Fitting a minibinder to phosphopantetheine adenylyltransferase

An exposed beta-strand edge beside a hydrophobic patch poses a double problem: a binder must satisfy backbone hydrogen bonds while covering nonpolar side chains bordered by charged ones. Such was the site on the target here, bacterial phosphopantetheine adenylyltransferase, an enzyme of coenzyme A biosynthesis.

Target sequence: MKKAIYPGTFDPITYGHIDVIERSAALVDELIVGVLINSSKSPMFTTEERVDMIKSVVGHIPNVRVMSFEGLQAEFAKQEGAFLIHGLRAVTDFEYELQIAQASRAICPDVDTVFITASLEYAYLSSSIVRETARYNGDISKFVPDHIGKLVKDKINNIK

Starting minibinder, 92 residues: SKTTRLISPQEVNGKRYDVIFIFKGGTVDIEVYEDGKLVKSSTADAKNLNEEKIKKIVDSAVKIYEKFFKKAGLDIDLFRFYLLIFLLLIKQ

The predicted pose of the binder on its target:
């Protein structure tokens, strides 16, 4: 039985993440989308908000679970008996993803890792680009499903 | 034993392609799927990787795949880049 974890902050989830989730779910018996609790100093959305948003866009996939975790993703994978899936996007993400993968392998050498690039259409898409585009009233409809986009815009309008 | 994979999905002319690099047991398998069906594959010896061997593997793989990629409209330079990245990841 193959079990995998796709960890991330998902602040918010994007079409790039959804593509990786869908492709990953097809490769395994169970996929855990792992939402990191303390991933940044000031996330736009709470952990519960991020979990709910992910469920709203991948909840129809029968072998996908969404759960939060804290601490090192390699240790979480070992506890769950799972291998890690890392999304690779643009070249600018490469050094960070390489460092995380190298650290995960060093800390928990028994944990396998799969790197999945998003489809070419989403290769440069990140949560940061979604947040920044929305802050300047840009169109984010190509980056996130419509209801996620509304949540992003609402959050920005409520920040004073 | 430990397996490392890199999966690079592409969509060209309404067809979905998965280019997959797989390291296990000292070998790298390269597989291309078209709409979920395996259409091309190859294997390279990846034991004791160094910079020179990585260049040889990348150059050889490009020669094997470039005609298929050109015909399918797939990006051979992206293939070269991700294979290089993959070999660097498994080298350590």
């Amino acid at each position: 039985m193959k079990k995998a974890i796709y960890p991330g902050t998902f602040d918010p989830i994007t079409y790039g993440h959804i593509d990786v989730i869908e492709r990953s779910a097809a490769l395994v018996d169970e996929l855990i989308v792992g939402v990191l609790i303390n991933s940044s100093k000031s996330p736009m959305f709470t952990t519960e908000e991020r979990v709910d948003m992910i469920k709203s866009v991948v909840g129809h996939i029968p072998n996908v679970r969404v759960m939060s975790f804290e601490g090192l993703q390699a240790e979480f994978a070992k506890q769950e008996g799972a291998f890690l899936i890392h999304g690779l996007r643009a070249v600018t993400d490469f050094e960070y993803e390489l460092q995380i993968a190298q650290a995960s392998r060093a800390i928990c050498p028994d944990v396998d890792t799969v790197f999945i690039t998003a489809s070419l259409e989403y290769a440069y898409l990140s949560s940061s680009i979604v947040r920044e585009t929305a802050r300047y009233n840009g169109d984010i409809s190509k980056f996130v499903p419509d209801h996620i986009g509304k949540l992003v815009k609402d959050k920005i309008n409520n920040i004073k | 034993s430990k397996t490392t994979r890199l999966i690079s999905p592409q969509e060209v002319n309404g067809k979905r392609y998965d280019v997959i690099f797989i390291f296990k047991g000292g070998t790298v398998d390269i597989e291309v799927y078209e709409d979920g069906k395996l259409v091309k594959s190859s294997t390279a010896d990846a034991k004791n990787l160094n910079e020179e061997k990585i260049k040889k593997i990348v150059d050889s793989a490009v020669k094997i795949y470039e005609k298929f990629f050109k015909k399918a409209g797939l990006d051979i330079d992206l293939f070269r880049f991700y294979l290089l990245i993959f070999l660097l990841l498994i080298k350590q």

The binder's first strand paired with the target strand running from Thr113 to Thr117, while its second helix lay against target Phe94 and Leu98. All structures and binding effects described here were predicted by computer, and none was measured. Each mutant was made from, and compared with, the best design so far, called the template.

Mutant 1. Lys2Pro/Pro9Phe/Ile85Leu changed a loop lysine touching target Arg105 and Pro109, a strand proline against target Arg23 and Thr117, and a helix isoleucine on target Phe94. The calculation was indifferent, and the template stayed. On the target, the new proline met Asp110, the phenylalanine Arg23 and Ile116, and the leucine Phe94, Glu97 and Leu98. Binder Ser8 lost its hydrogen bond to target Thr117, so gains and losses may have cancelled.

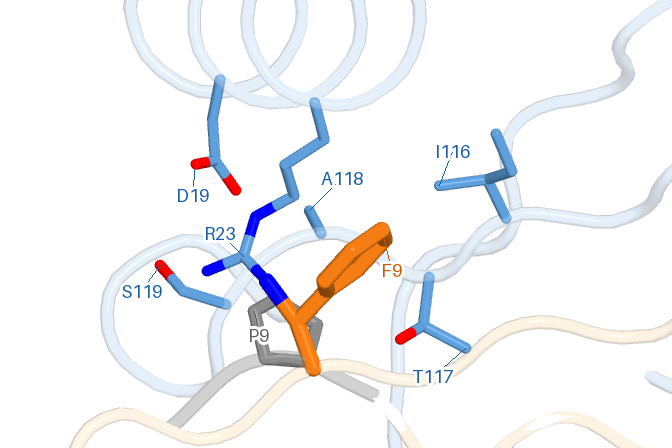
Pro9Phe near target Arg23, Ile116 and Thr117, with the old side chain gray, the new one orange and target residues blue. Throughout, dashed lines are the polar contacts of just the one model drawn; some don't hold up in repeat predictions, and the text doesn't count them.

Mutant 2. In Ile7Thr/Asp18Pro/Ile85Val, the original Ile7 had paired with the target strand and nestled among target Leu27, Val114 and Ile116. Binder Asp18, in the second strand, had no lasting contact, and Ile85 rested on target Phe94. The calculation strongly disfavored this mutant, and no reliable binding arrangement emerged. Threonine may have been too polar, proline may have disrupted the binder's sheet, or valine may have been too short.

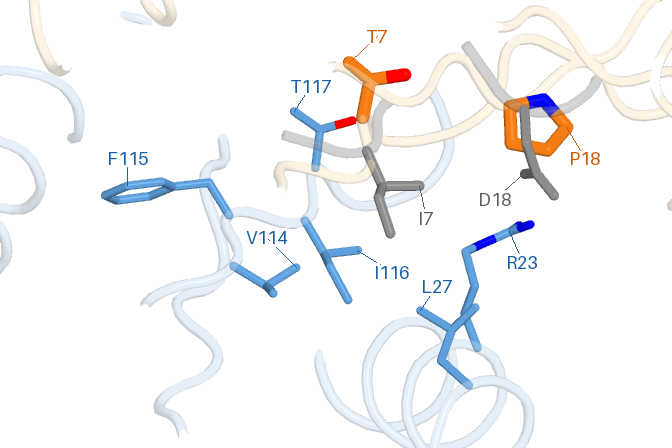
Ile7Thr and Asp18Pro, overlaid on the template's pose, with target Leu27, Val114 and Ile116.

Mutant 3. Lys2Asn replaced the lysine that hydrogen-bonded to the backbone of target Pro109 and sat near the like charge of target Arg105. It came out about level and was not kept. The asparagine only grazed target Arg105, Pro109 and Asp112, so any relief from repulsion was perhaps offset by lost contact.

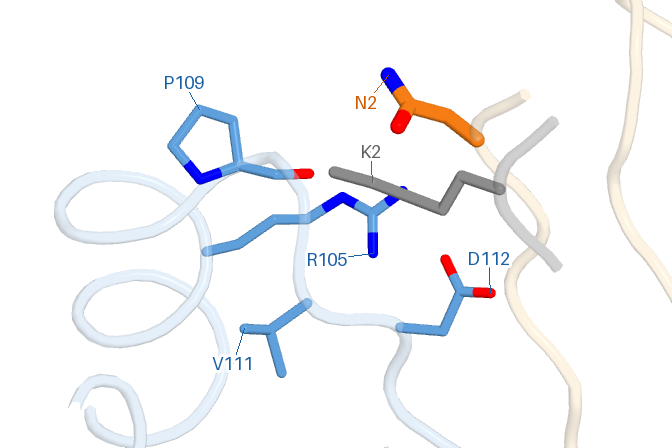
Lys2Asn beside target Arg105, Pro109 and Asp112.

Mutant 4. Leu89Ile altered a residue of the second helix that lay against target Leu98 and Phe115. Favored by the calculation, this mutant became the template. The isoleucine kept target Phe115 and met Ala101 in place of Leu98, while binder Ile90 gained contact with target Arg105. Isoleucine has the same size as leucine but branches nearer the backbone, a shape that probably suited the space beside the small alanine.

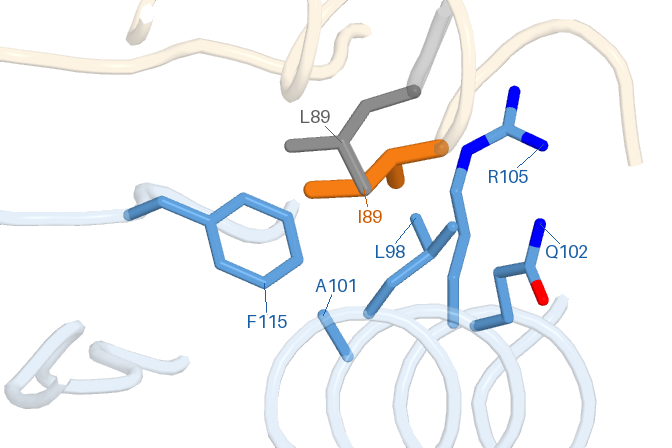
Leu89Ile among target Leu98, Ala101 and Phe115.

Mutant 5. Arg16Pro/Ile89Glu changed a second-strand arginine that brushed target Arg23 and the isoleucine seated on target Ala101 and Phe115. The pair was heavily disfavored, and the binder could not be placed with confidence. Burying a carboxylate among nonpolar groups is costly, and proline lacks the amide hydrogen used in strand pairing, so either mutation could have been responsible.

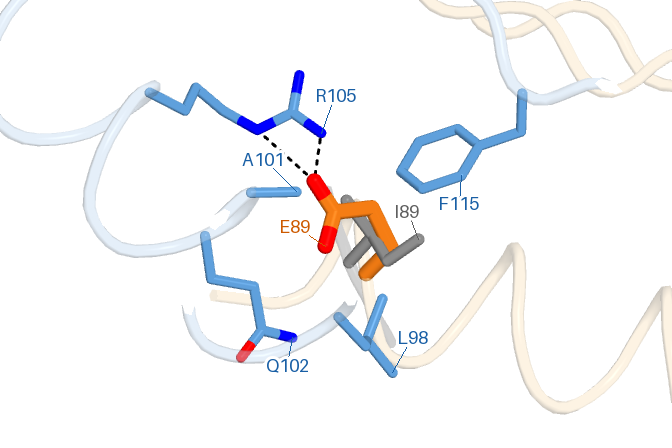
Ile89Glu with target Leu98, Ala101 and Phe115.

Mutant 6. Leu84Lys/Leu88Arg put positive charges on the second helix. Binder Leu84 had no stable partner, whereas Leu88 touched target Leu98 and made a backbone hydrogen bond with target Gln102. The calculation favored the pair, and both were carried forward. The lysine made no persistent contact and the arginine only skimmed target Gln102; binder Ile89 gained target Leu98, while binder Phe81 lost target Phe94. These contacts did not readily explain the gain, though exposed positions often suit charged residues better than leucine.

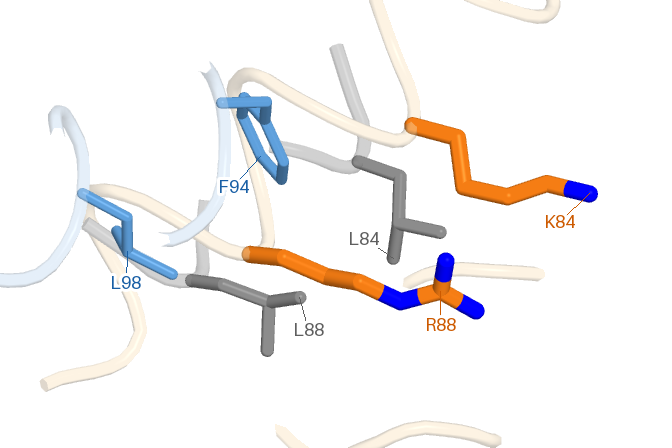
Leu88Arg and Leu84Lys with target Phe94 and Leu98.

Mutant 7. Phe81Tyr added a hydroxyl to a ring on the second helix that now had no consistent target contact. The mutant was neither favored nor disfavored, and the template was retained. The tyrosine did reach target Ala90 and Phe94, a reminder that extra contact need not improve predicted binding.

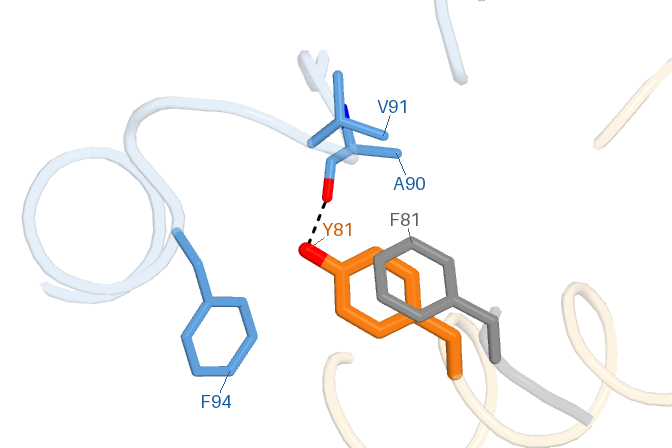
Phe81Tyr near target Ala90, Val91 and Phe94.

Mutant 8. Lys2Arg/Tyr82Glu replaced the lysine, then lying against target Arg105 and hydrogen-bonded to its backbone, and a helix tyrosine resting on target Thr117. The calculation disfavored the combination. The arginine kept the lysine's interactions, including the nearby like charge, and added target Pro109, but the glutamate hardly reached target Thr117. Losing the aromatic ring seemed the likelier cause, although it was not tested alone.

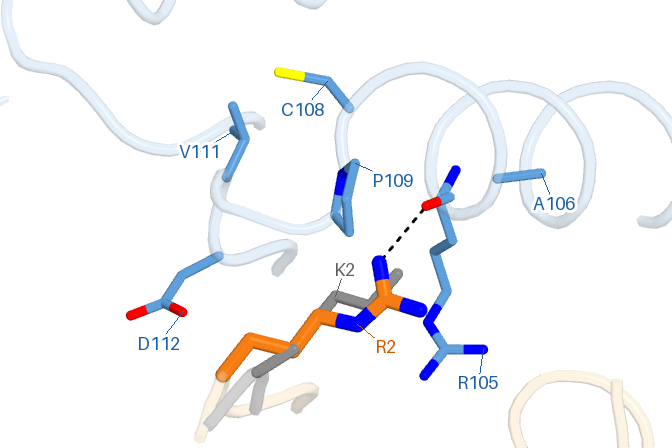
Lys2Arg beside target Arg105 and Pro109.

Mutant 9. Lys2Ser/Asp18Met/Phe81Tyr changed the same lysine beside target Arg105, along with two residues lacking regular target contacts. This combination was favored and became the template. The serine hydrogen-bonded to the backbone of target Pro109, the methionine reached target Leu27, and the tyrosine covered target Ala90 and Phe94. Binder Ile7 also regained contact with target Ile116. Reduced repulsion and broader nonpolar contact may both have helped, but no single mutation could be credited, and Phe81Tyr alone had been neutral.

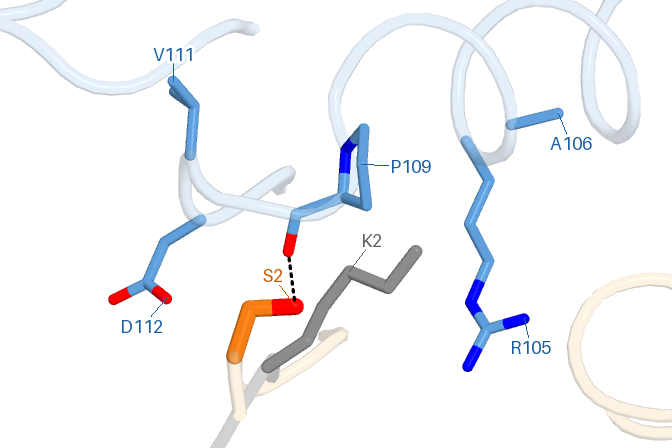
Lys2Ser with target Arg105, Pro109 and Asp112.

Mutant 10. Glu52Lys/Ile90Val reversed a charge on the first helix, which had no steady partner at that position, and shortened a residue leaning on target Arg105. The calculation showed no preference, so neither mutation was adopted. The lysine remained unengaged and the valine made only glancing contact with Arg105, suggesting that this peripheral packing mattered little.

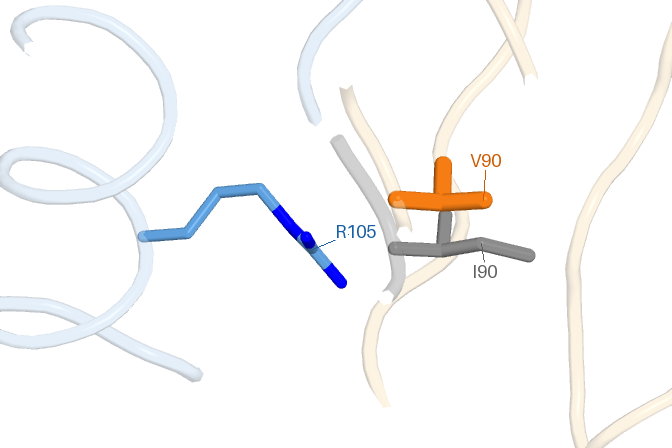
Ile90Val next to target Arg105.

Mutant 11. Ile89Met put a longer, unbranched side chain where isoleucine had touched target Ala101 and Phe115. It was disfavored by a wide margin. The methionine met target Phe94, Leu98 and Phe115 but not Ala101. Elsewhere, binder Ile7 lost target Ile116 and binder Tyr81 lost target Ala90, suggesting that a poor fit here disturbed both the strand and the helix.

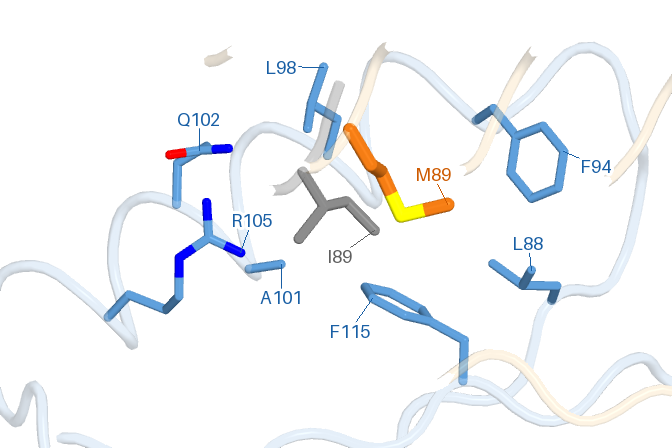
Ile89Met among target Phe94, Leu98, Ala101 and Phe115.

Mutant 12. Tyr81Phe/Ile89Leu restored two starting residues, replacing the tyrosine on target Ala90 and Phe94 and the isoleucine on target Ala101 and Phe115. The calculation strongly disfavored the reversion. The phenylalanine shifted to target Val91, the leucine made the same contacts as methionine had, and binder Ile7 again lost target Ile116. That resemblance pointed toward position 89, although the missing hydroxyl may have contributed.

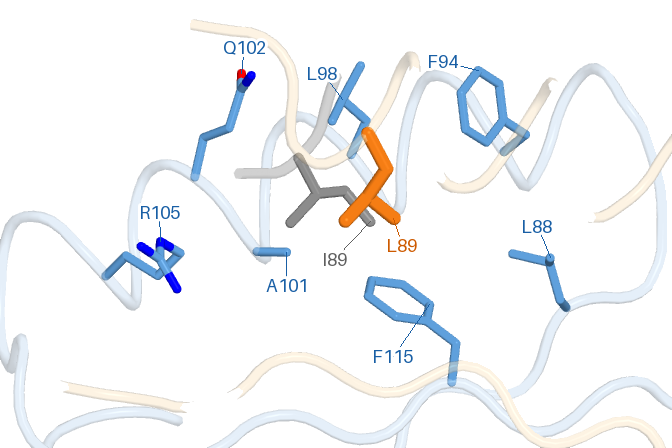
Ile89Leu among target Phe94, Leu98, Ala101 and Phe115.

Mutant 13. Arg5Lys/Gln92Asn changed a strand residue whose backbone paired with target Thr113 and Phe115, and the terminal residue, which lightly touched target Gln102 and Arg105. The result was essentially unchanged, and the template stood. The lysine preserved the pairing and added contact with target Val114, while the asparagine stayed marginal. Because the pairing used backbone atoms, it probably tolerated either side chain.

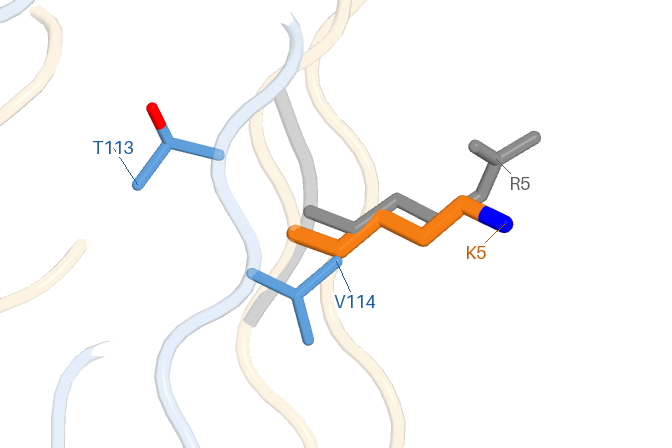
Arg5Lys alongside target Thr113 and Val114.

Mutant 14. Gln92Asn alone shortened the glutamine that grazed target Gln102 and Arg105. The calculation rated it about equal to the template, and it was not retained. Only a faint contact with Gln102 remained, consistent with a chain end that contributed little.

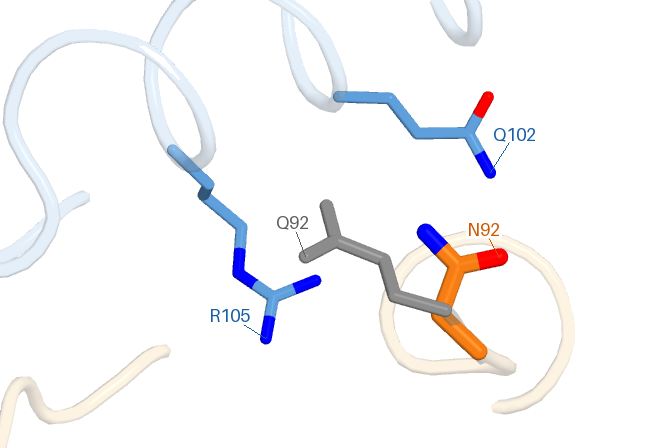
Gln92Asn near target Gln102 and Arg105.

Mutant 15. Tyr81Ile exchanged the ring lying on target Ala90 and Phe94 for a branched aliphatic group. This mutant was disfavored and set aside. The isoleucine scarcely reached target Ala90 and missed Phe94, and binder Ile7 lost target Ile116. The shorter side chain probably could not span the gap that tyrosine had bridged.

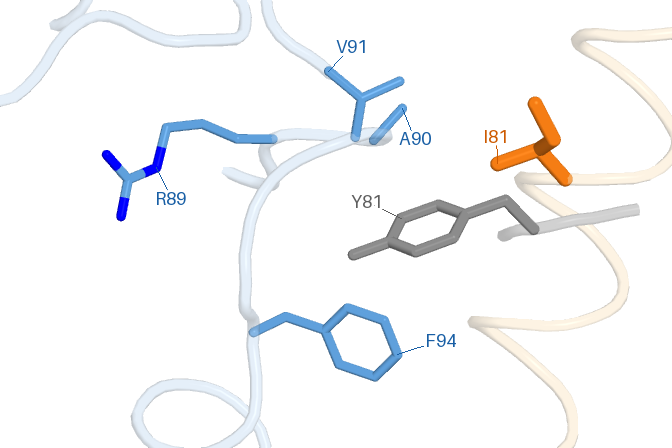
Tyr81Ile near target Ala90, Val91 and Phe94.

The best design overall was mutant 9, which carried Lys2Ser/Asp18Met/Phe81Tyr/Leu84Lys/Leu88Arg/Leu89Ile. The calculation favored it greatly over the start, and its interface was predicted with confidence.

Final sequence: SSTTRLISPQEVNGKRYMVIFIFKGGTVDIEVYEDGKLVKSSTADAKNLNEEKIKKIVDSAVKIYEKFFKKAGLDIDLFRYYLKIFLRIIKQ

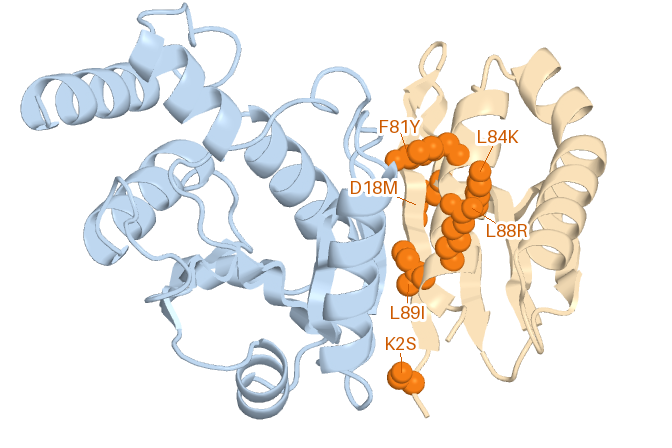
The final complex, with the target pale blue, the binder pale orange and side chains that differ from the start as orange spheres.

In sum, the predictions favored a binder that extended the target's sheet and covered the neighboring nonpolar surface with a helix. The backbones of binder residues 5 and 7 supplied the pairing. Hydrophobic binder Leu6 lay on target Leu88 and Phe115, and binder Ile7 on target Leu27, Val114 and Ile116, with binder Met18 also reaching Leu27. The binder's small polar Ser2, Thr4 and Ser8 hydrogen-bonded to target Pro109, Arg105 and Thr117, respectively.

On the binder's helix, the clearest preference was for isoleucine at position 89, against target Ala101 and Phe115. Around it, the favored design had tyrosines at 81 and 82 near target Ala90, and Ile85 on target Phe94 and Leu98. Binder Arg88 covered those same two residues and formed a salt bridge with target Glu95 in the final model, though not when first introduced. The predictions argued against leucine or methionine at 89 and isoleucine at 81. Less certainly, because these came in combinations, they also argued against glutamate at 82 or 89, threonine at 7, valine at 85 and proline in the second strand.